Reshaping an antibody against Mycolicibacterium smegmatis MSMEG_5790

A phenylalanine sits at the end of an acidic loop on MSMEG_5790/MSMEI_5637, an uncharacterized protein from Mycolicibacterium smegmatis. Our starting antibody Fv meets it with both chains: the light chain (LC) packs around it while the heavy chain (HC) hydrogen-bonds to its backbone. All structures and binding changes here are computed, not measured in the lab.

Target sequence: MPAGVDLEKETVITGRVVDGSGQAVGGAFVRLLDGSDEFTAEVVASATGDFRFFAAPGTWTVRALSSAGNGNVTVAPTGAGIHEVDVKVA

Starting antibody: VH: QVQLVQSGAEVKKPGSSVKVSCKASGGSFSISSFSWVRQAPGQGLEYLGWILTYDGYTKYNEKFKGRVTITADKSTSTAYMELSSLRSEDTAVYYCARKLLPADPSKSGHYWGQGTMVTVSS VL: DVVMTQSPLSLPVTLGQPASISCRSSQSLLDFDGNTWLYWFQQRPGQSPRRLIYKVSNRDSGVPDRFSGSGSGTDFTLKISRVEAEDVGVYYCMQVLQFPYTFGQGTKLEIK

Folding the sequences together gives this model.
């Protein structure tokens, strides 16, 4: 977590991209989609599959595109803090 | 109301650097992305890269081979694009663009600055 | 990189008549989740670009309903049902399937 993050104010969506066996998948293109399924932000997951977004509370879709397959997951933070969700790709 | 105001025009010599600013007002700066796009005179649009403002995550178009640096300053609500080792081919209008992206699409927005002309004269 | 090709590059149109602009991508813009990542932009003379259409056919807020987008896969069309004087400018398609995001060459719409 970067220095100066205020988890009492900020909403953080974080997690890992994993394959069907639960193994981390590095280098996936991870995209955050809003409630109309529109593109918001994109990161490349770390070598250990980690990703992180700072976003407003509400319903988001996290979409991952990788060499081990593709997948998505819905996450709906209601307020500040860390909201963990893994994205399974196949 | 969201506004993006860019710094003024610049005339530069080849080999130097330019840093263009993009000051944002309105909306949450920390849950935005800022993109930089350029347009050479009489030409189309070319995407340089973006930044996610809160943690400083950046992605750059490899065409520029590390000559582009995009940063953001949360305390002044300002995004920056710096282009180094300038060439005459870098003469262009440089635009910043901002996405305000709440999860609710009725509150989202896509906004552009006025553009900054950078002239690289040999 | 995904190459975006527009046609025509110059489009003179009589006021009140329809206009149609084609865009072709070098690969399908369809994502695995069913989204097709194709945008249309308008740039009026002396102004910054403005997004008109996202994901093929969705108009941004404030875009008149005379603008419509269609297409799929690699072939896309922007239509203006009745051209008005304010529509003069250059129109760009853009793919946002994969980085670097790329634009078509532009289509200059003029009133004849």
């Amino acid at each position: 977590m970067p220095a100066g993050v205020d988890l009492e104010k900020e909403t953080v969506i974080t997690g890992r991209v994993v394959d069907g066996s639960g193994q981390a998948v590095g280098g996936a293109f991870v995209r955050l989609l809003d409630g109309s399924d529109e593109f918001t932000a994109e990161v490349v997951a770390s070598a250990t599959g980690d990703f992180r977004f700072f976003a407003a509370p509400g319903t988001w879709t996290v979409r991952a595109l990788s060499s081990a397959g593709n997948g998505n997951v819905t996450v709906a933070p209601t307020g500040a803090g860390i909201h963990e969700v893994d994205v399974k790709v196949a | 109301q969201v506004q993006l105001v860019q710094s003024g025009a610049e005339v530069k010599k080849p080999g130097s650097s330019v840093k263009v600013s993009c000051k944002a007002s309105g909306g949450s700066f920390s849950i935005s992305s800022f993109s930089w796009v350029r347009q050479a005179p009489g030409q189309g649009l070319e995407y340089l890269g973006w930044i996610l403002t809160y943690d400083g995550y950046t992605k750059y178009n490899e065409k520029f081979k590390g000559r582009v640096t995009i940063t953001a300053d949360k305390s002044t609500s300002t995004a920056y694009m710096e282009l180094s080792s300038l060439r005459s081919e870098d003469t262009a209008v440089y635009y910043c663009a901002r996405k305000l992206l709440p999860a609710d699409p009725s509150k989202s927005g896509h906004y552009w600055g006025q553009g900054t002309m950078v002239t690289v004269s040999s | 990189d995904v190459v975006m090709t527009q046609s025509p590059l110059s489009l003179p149109v009589t006021l009140g008549q329809p206009a149609s602009i084609s865009c072709r991508s070098s690969q399908s813009l369809l994502d695995f989740d069913g989204n097709t990542w194709l945008y249309w932009f308008q740039q009026r003379p002396g102004q910054s670009p403005r997004r008109l259409i996202y994901k093929v056919s969705n108009r941004d807020s404030g875009v008149p309903d005379r603008f419509s987008g269609s297409g799929s896969g690699t072939d896309f069309t922007l239509k203006i049902s009745r051209v008005e004087a304010e529509d003069v400018g250059v129109y760009y398609c853009m793919q946002v399937l994969q980085f670097p995001y790329t634009f078509g060459q532009g289509t200059k719409l003029e009133i004849k």

Numbering runs sequentially along each chain, with no antibody numbering scheme. Antibody residues carry HC or LC, and unmarked ones, like that phenylalanine, Phe39, belong to the target. Each design is compared with the parent sequence, the best one so far.

Q: Does HC Asp55Ser + HC Lys99Arg + HC Leu101Phe show enhanced predicted affinity over the starting sequence?

A: Yes, slightly enhanced. In CDR-H3, HC Arg99 keeps lysine's hydrogen bond to the Phe39 backbone and adds salt bridges to Asp34 and Glu38. Where leucine rested only on Thr40, HC Phe101 also reaches Ala41 and Ala55, and its backbone pairs with that of Ala56. In CDR-H2, HC Ser55 gives up a salt bridge to Arg52 and most of the contact with Phe54. No single mutation can take the credit, and all three carry forward.

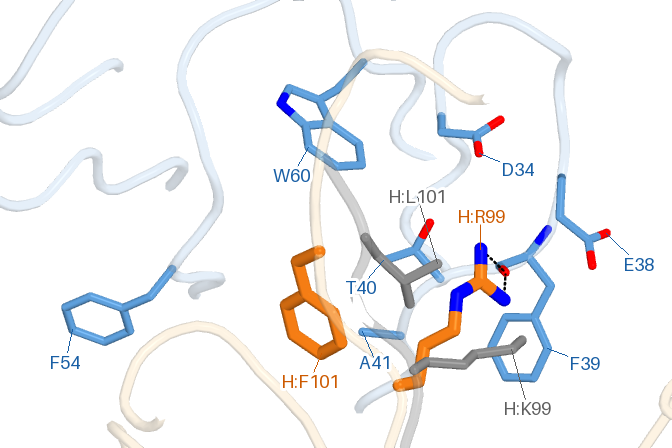
HC Leu101Phe and HC Lys99Arg, with old side chains gray, new ones orange, and target residues including Asp34, Glu38 and Thr40 blue. Throughout, dashed lines are the polar contacts of just the one model drawn; the text goes by what most predictions agree on, which may be fewer bonds.

Q: Does the HC Ile31Arg variant lose predicted affinity for the target?

A: Yes, affinity is lost in the model. This CDR-H1 isoleucine lies against Phe54, Ala55 and Ala56, whereas arginine keeps only Phe54. HC Arg99 also loses its links to Glu38 and Phe39. A long, charged side chain probably suits this nonpolar patch less well, and the parent sequence stays.

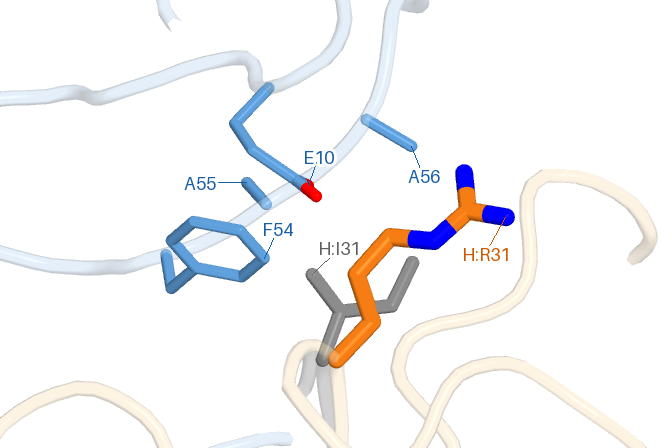
HC Ile31Arg beside Glu10, Phe54, Ala55 and Ala56.

Q: Does LC Trp37Tyr bring about stronger predicted binding than the parent sequence?

A: No, modelled binding weakens. The CDR-L1 tryptophan spans Leu33, Glu38 and Phe39, but tyrosine covers only Phe39, and nearby LC Phe32 slips off Arg63 and Gly71. The broader double ring seems to fit this surface better, so tryptophan remains.

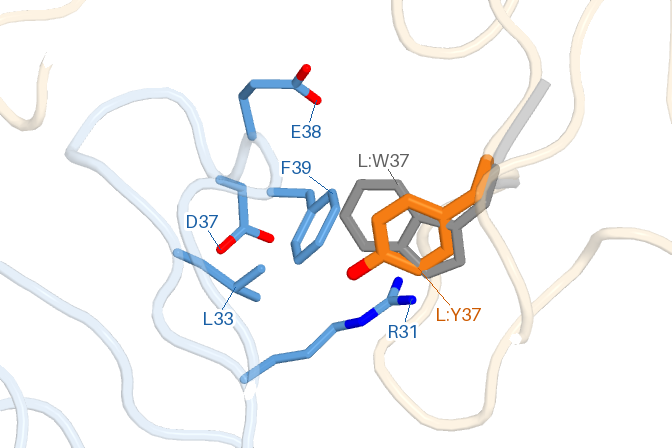
LC Trp37Tyr with Leu33, Glu38 and Phe39.

Q: In the computational model, does LC Leu97Tyr tighten or loosen the complex?

A: Neither, it is essentially unchanged. Both residues hydrogen-bond to Arg31 through the CDR-L3 backbone, which may explain why the ring adds nothing. The mutation is not kept.

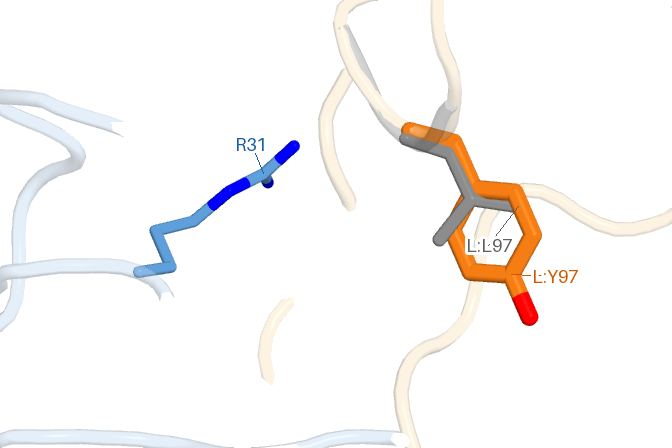
LC Leu97Tyr next to Arg31.

Q: Does HC Ile31Arg + HC Phe101Leu show enhanced predicted affinity over the parent sequence?

A: No, diminished. HC Arg31 holds Phe54 and Ala55 and bonds to the Ala55 backbone, but loses Ala56. HC Leu101 keeps Thr40 while trading Ala41, Ala55 and the Ala56 backbone bond for Leu32 and Trp60. Arginine already did worse alone, so the leucine need not be to blame. Both are dropped.

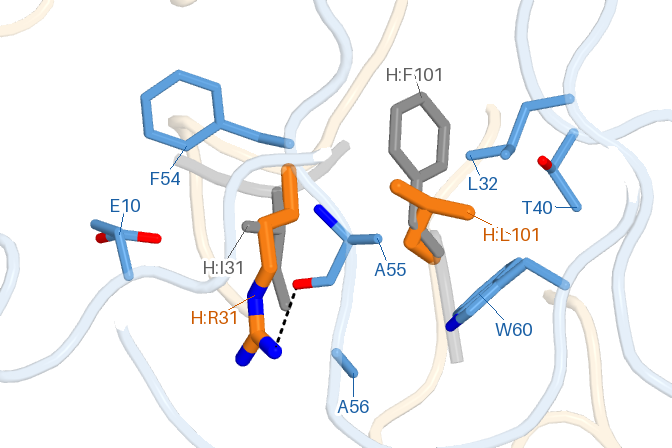
HC Phe101Leu and HC Ile31Arg among Thr40, Phe54, Ala55 and Trp60.

Q: Is HC Ile31Lys + LC Leu97Asp expected to lose affinity?

A: Yes, predicted affinity falls. HC Lys31 replaces isoleucine's nonpolar packing with a hydrogen bond to the Ala55 backbone. LC Asp97, despite its complementary charge, loses the backbone bond to Arg31 and only grazes that residue. Either could be responsible, though the result fits the idea that charge is unwelcome at HC position 31. Neither is kept.

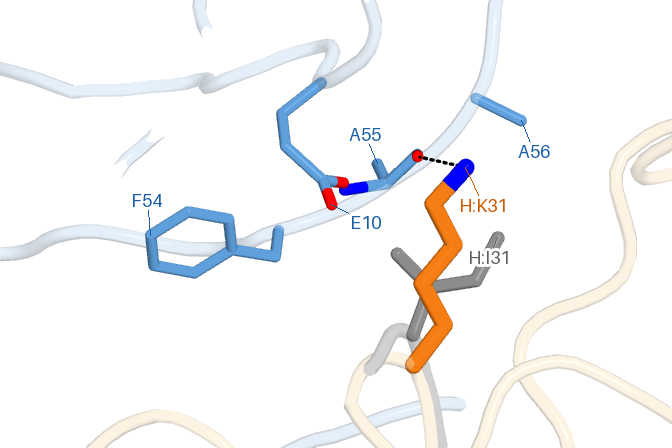
HC Ile31Lys near Phe54, Ala55 and Ala56.

Q: Does HC Pro102Thr + LC Leu30Val bring about stronger binding in the model?

A: Yes, slightly stronger binding is predicted. HC Thr102 brushes Asp34, Ala56 and Trp60 just as proline did, and LC position 30 has no steady target contact with either side chain. Elsewhere, HC Arg99 gains packing and a hydrogen bond at Thr40 but loses its Glu38 salt bridge. The contacts do not clearly explain the gain. Both mutations join the parent sequence.

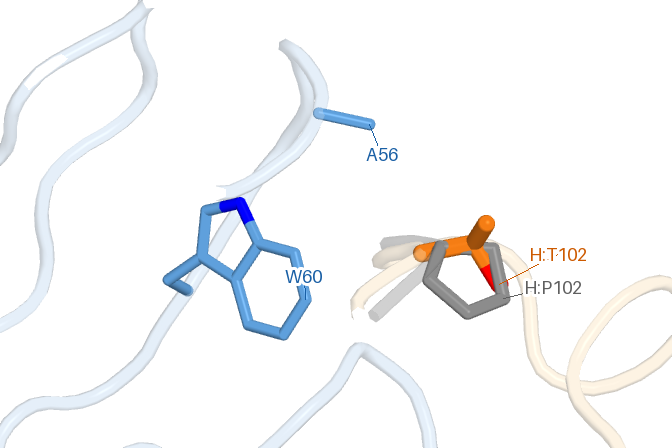
HC Pro102Thr with Ala56 and Trp60.

Q: Does HC Ser30Ile + HC Phe101Leu + HC Lys107Gly tighten or loosen the modelled complex?

A: Neither, it comes out about the same. HC Ile30 swaps a hydrogen bond to Glu10 for packing against it, and HC position 107 makes no steady contact before or after. HC Leu101 loses Thr40 but retains Ala41, Ala55 and the Ala56 backbone bond, suggesting that a ring is not essential there. The parent sequence stands.

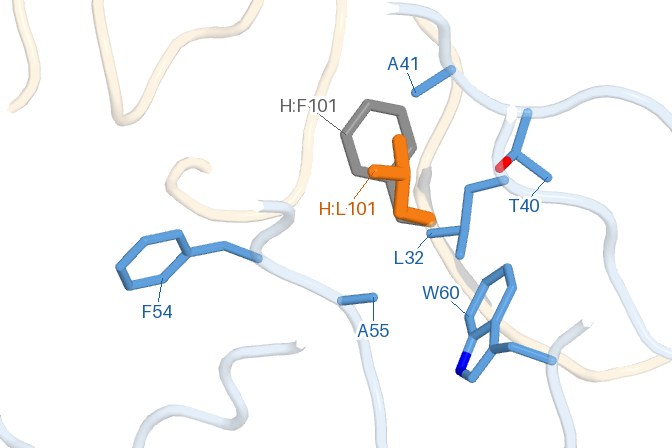
HC Phe101Leu amid Thr40, Ala41 and Ala55.

Q: Does the LC Val96Ile variant show enhanced predicted affinity?

A: No, comparable. Like valine, isoleucine leans on Phe39 and bonds to Arg31 through its backbone. The extra carbon appears tolerated, although LC Tyr101 loses contact with Phe39 and LC Trp37 with Glu38. Valine stays.

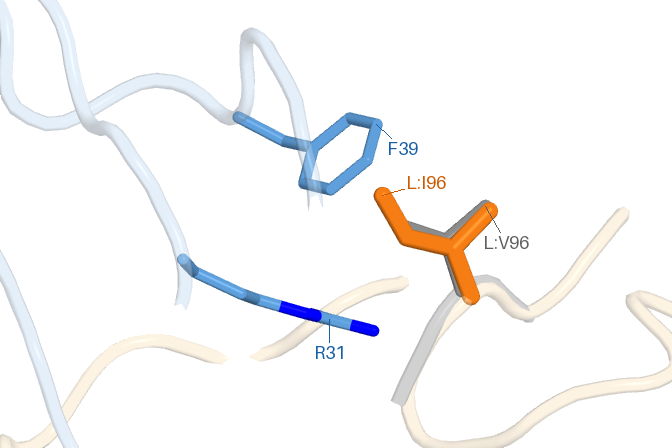
LC Val96Ile beside Arg31 and Phe39.

Q: Does the HC Leu52Tyr variant lose affinity in the model?

A: No, predicted affinity is preserved. The CDR-H2 leucine only skims Ala41, Glu42 and Val43, while tyrosine settles against this strand and bonds to the Glu42 backbone. Losses elsewhere may offset that, as HC Ile31 leaves Ala56 and HC Tyr54 leaves Gly4 and Val5. The mutation is set aside.

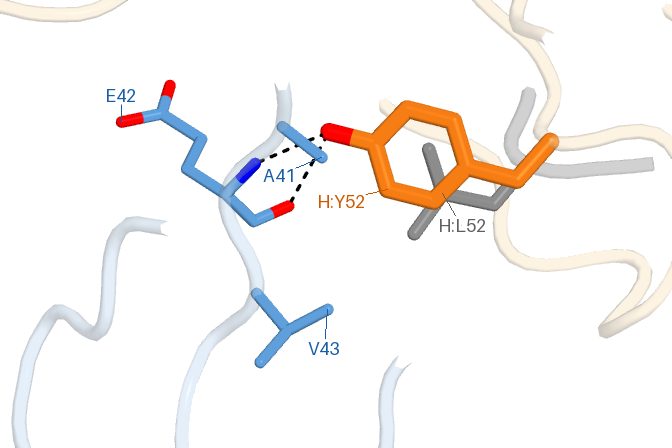
HC Leu52Tyr along Ala41, Glu42 and Val43.

Q: Does HC Ser30Ile alone bring about stronger predicted binding?

A: No, it roughly matches the parent sequence. Serine's hydrogen bond to Glu10 gives way to a faint touch, while HC Tyr54 picks up a bond to Glu10, perhaps compensating. Serine is retained.

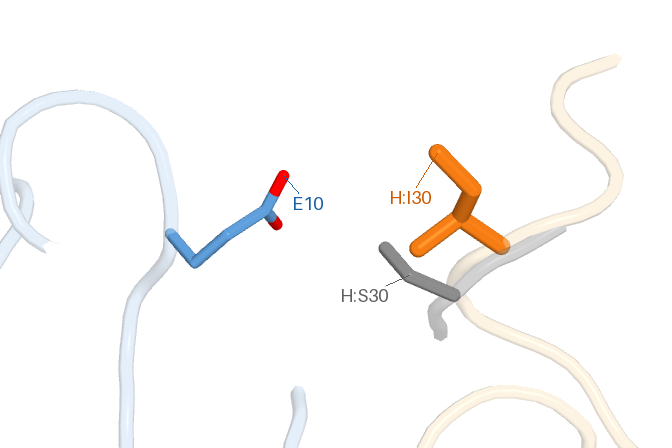
HC Ser30Ile next to Glu10.

Q: In the model, does HC Arg99Lys + HC Thr102Ser + LC Val30Leu tighten or loosen the complex?

A: Neither, there is little difference. HC Lys99 lacks arginine's Asp34 salt bridge and its hydrogen bonds to Phe39 and Thr40. HC Ser102 stays as peripheral as threonine, and LC position 30 still has no steady contact. The contacts do not explain why those losses cost so little. The parent sequence is unchanged.

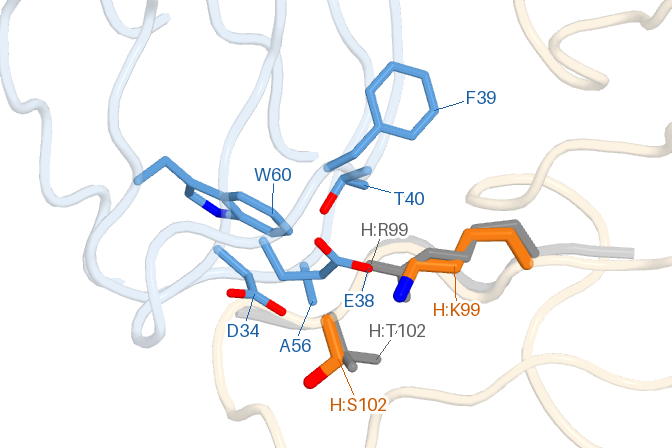
HC Arg99Lys and HC Thr102Ser with Asp34, Phe39, Thr40 and Trp60.

Q: Does HC Tyr57Lys + HC Ser108Tyr + LC Trp37Leu show enhanced predicted affinity?

A: No, it is greatly diminished. HC Tyr57 rested on Val43 and bonded to the Val44 backbone, but lysine hardly reaches Val44. LC Leu37 abandons Leu33, Glu38 and Phe39 for a glancing contact with Arg31, and HC Tyr108 loses serine's light touch on Asp34. Removing two well-packed aromatics is a likely cause, though the effects cannot be separated. None carries forward.

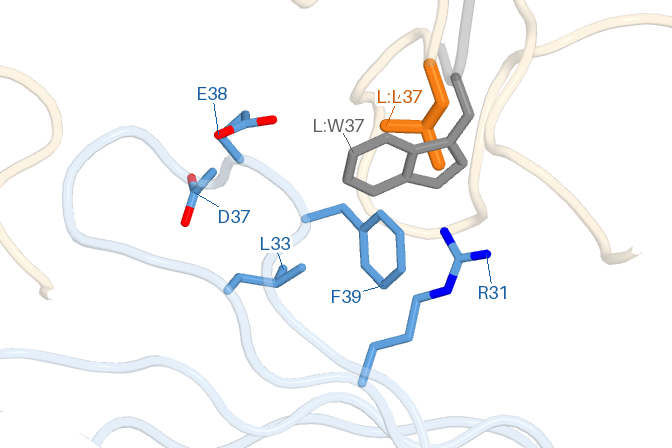
LC Trp37Leu with Arg31, Leu33, Glu38 and Phe39.

Q: Does the HC Ser55Glu variant lose predicted affinity?

A: No, it is preserved. Serine just brushes Arg52, and glutamate lies against Phe54 without forming a salt bridge to that arginine. Restoring a negative charge here brings no evident benefit, so serine stays.

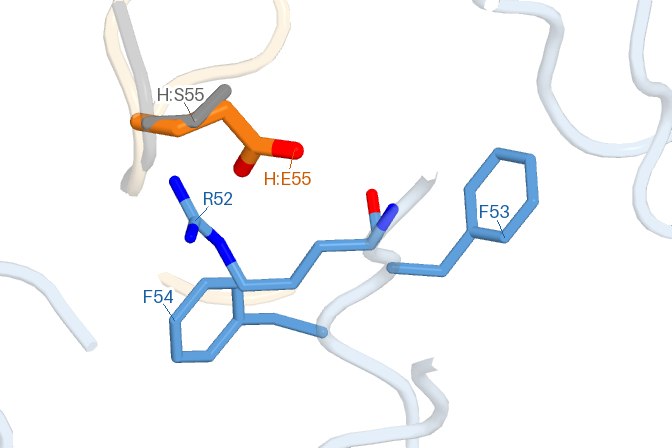
HC Ser55Glu near Arg52, Phe53 and Phe54.

Q: Does HC Tyr54Met bring about stronger modelled binding than the parent sequence?

A: Yes, slightly stronger. Methionine keeps the packing against Glu10 and Phe54 while giving up Val5 and the hydrogen bonds to the Gly4 and Asp6 backbones. A flexible, nonpolar side chain may sit more comfortably here, but the contacts, mostly losses, do not establish why. The mutation is kept.

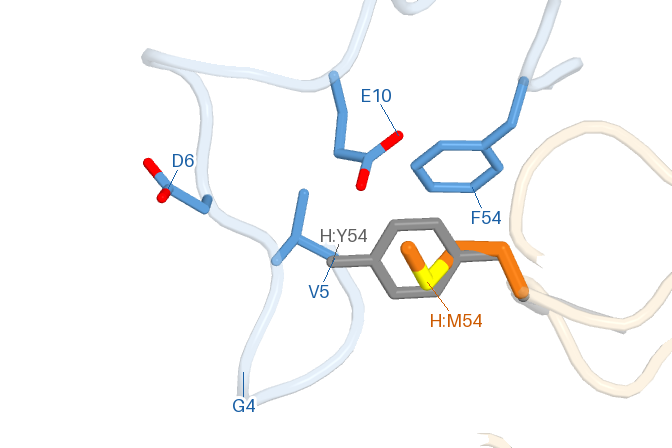
HC Tyr54Met with Gly4, Val5, Asp6, Glu10 and Phe54.

The best design overall carries HC Tyr54Met + HC Asp55Ser + HC Lys99Arg + HC Leu101Phe + HC Pro102Thr + LC Leu30Val. Each step is slight, yet together they give far better predicted binding than the start, with a confidently modelled interface.

Final antibody: VH: QVQLVQSGAEVKKPGSSVKVSCKASGGSFSISSFSWVRQAPGQGLEYLGWILTMSGYTKYNEKFKGRVTITADKSTSTAYMELSSLRSEDTAVYYCARRLFTADPSKSGHYWGQGTMVTVSS VL: DVVMTQSPLSLPVTLGQPASISCRSSQSLVDFDGNTWLYWFQQRPGQSPRRLIYKVSNRDSGVPDRFSGSGSGTDFTLKISRVEAEDVGVYYCMQVLQFPYTFGQGTKLEIK

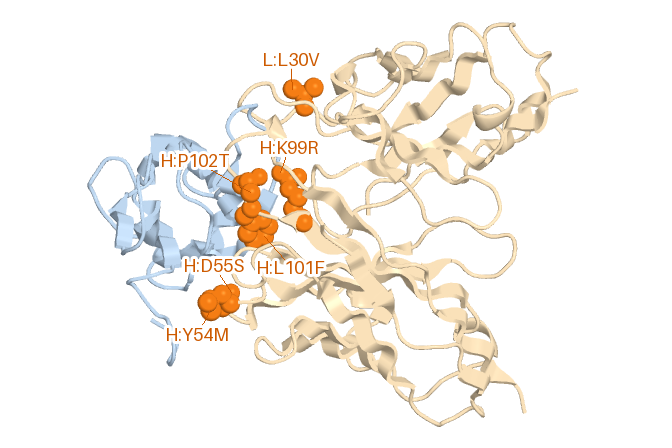
The final complex, with the target pale blue, the antibody pale orange and side chains that differ from the start as orange spheres.

On the light chain, the predictions favor a broad aromatic, LC Trp37, across Leu33, Glu38 and Phe39, with LC Val96 and LC Tyr101 also enclosing Phe39. Backbone bonds to Arg31 and salt bridges from LC Arg51 to Glu38 and LC Asp31 to Arg63 surround this core, though neither bridging residue is mutated here.

On the heavy chain, they favor nonpolar side chains at positions 31, 54 and 101 around Phe54, Ala55 and Ala56, along with HC Tyr57 against Val43 and Val44. HC Arg99 complements the acidic loop, although a design with lysine there fares similarly. The predictions argue against positive charge at HC position 31, against smaller side chains at LC position 37 and, less certainly, against replacing HC Tyr57 or placing aspartate at LC position 97. Extra contacts alone, as with HC Tyr52, do not ensure better predicted binding.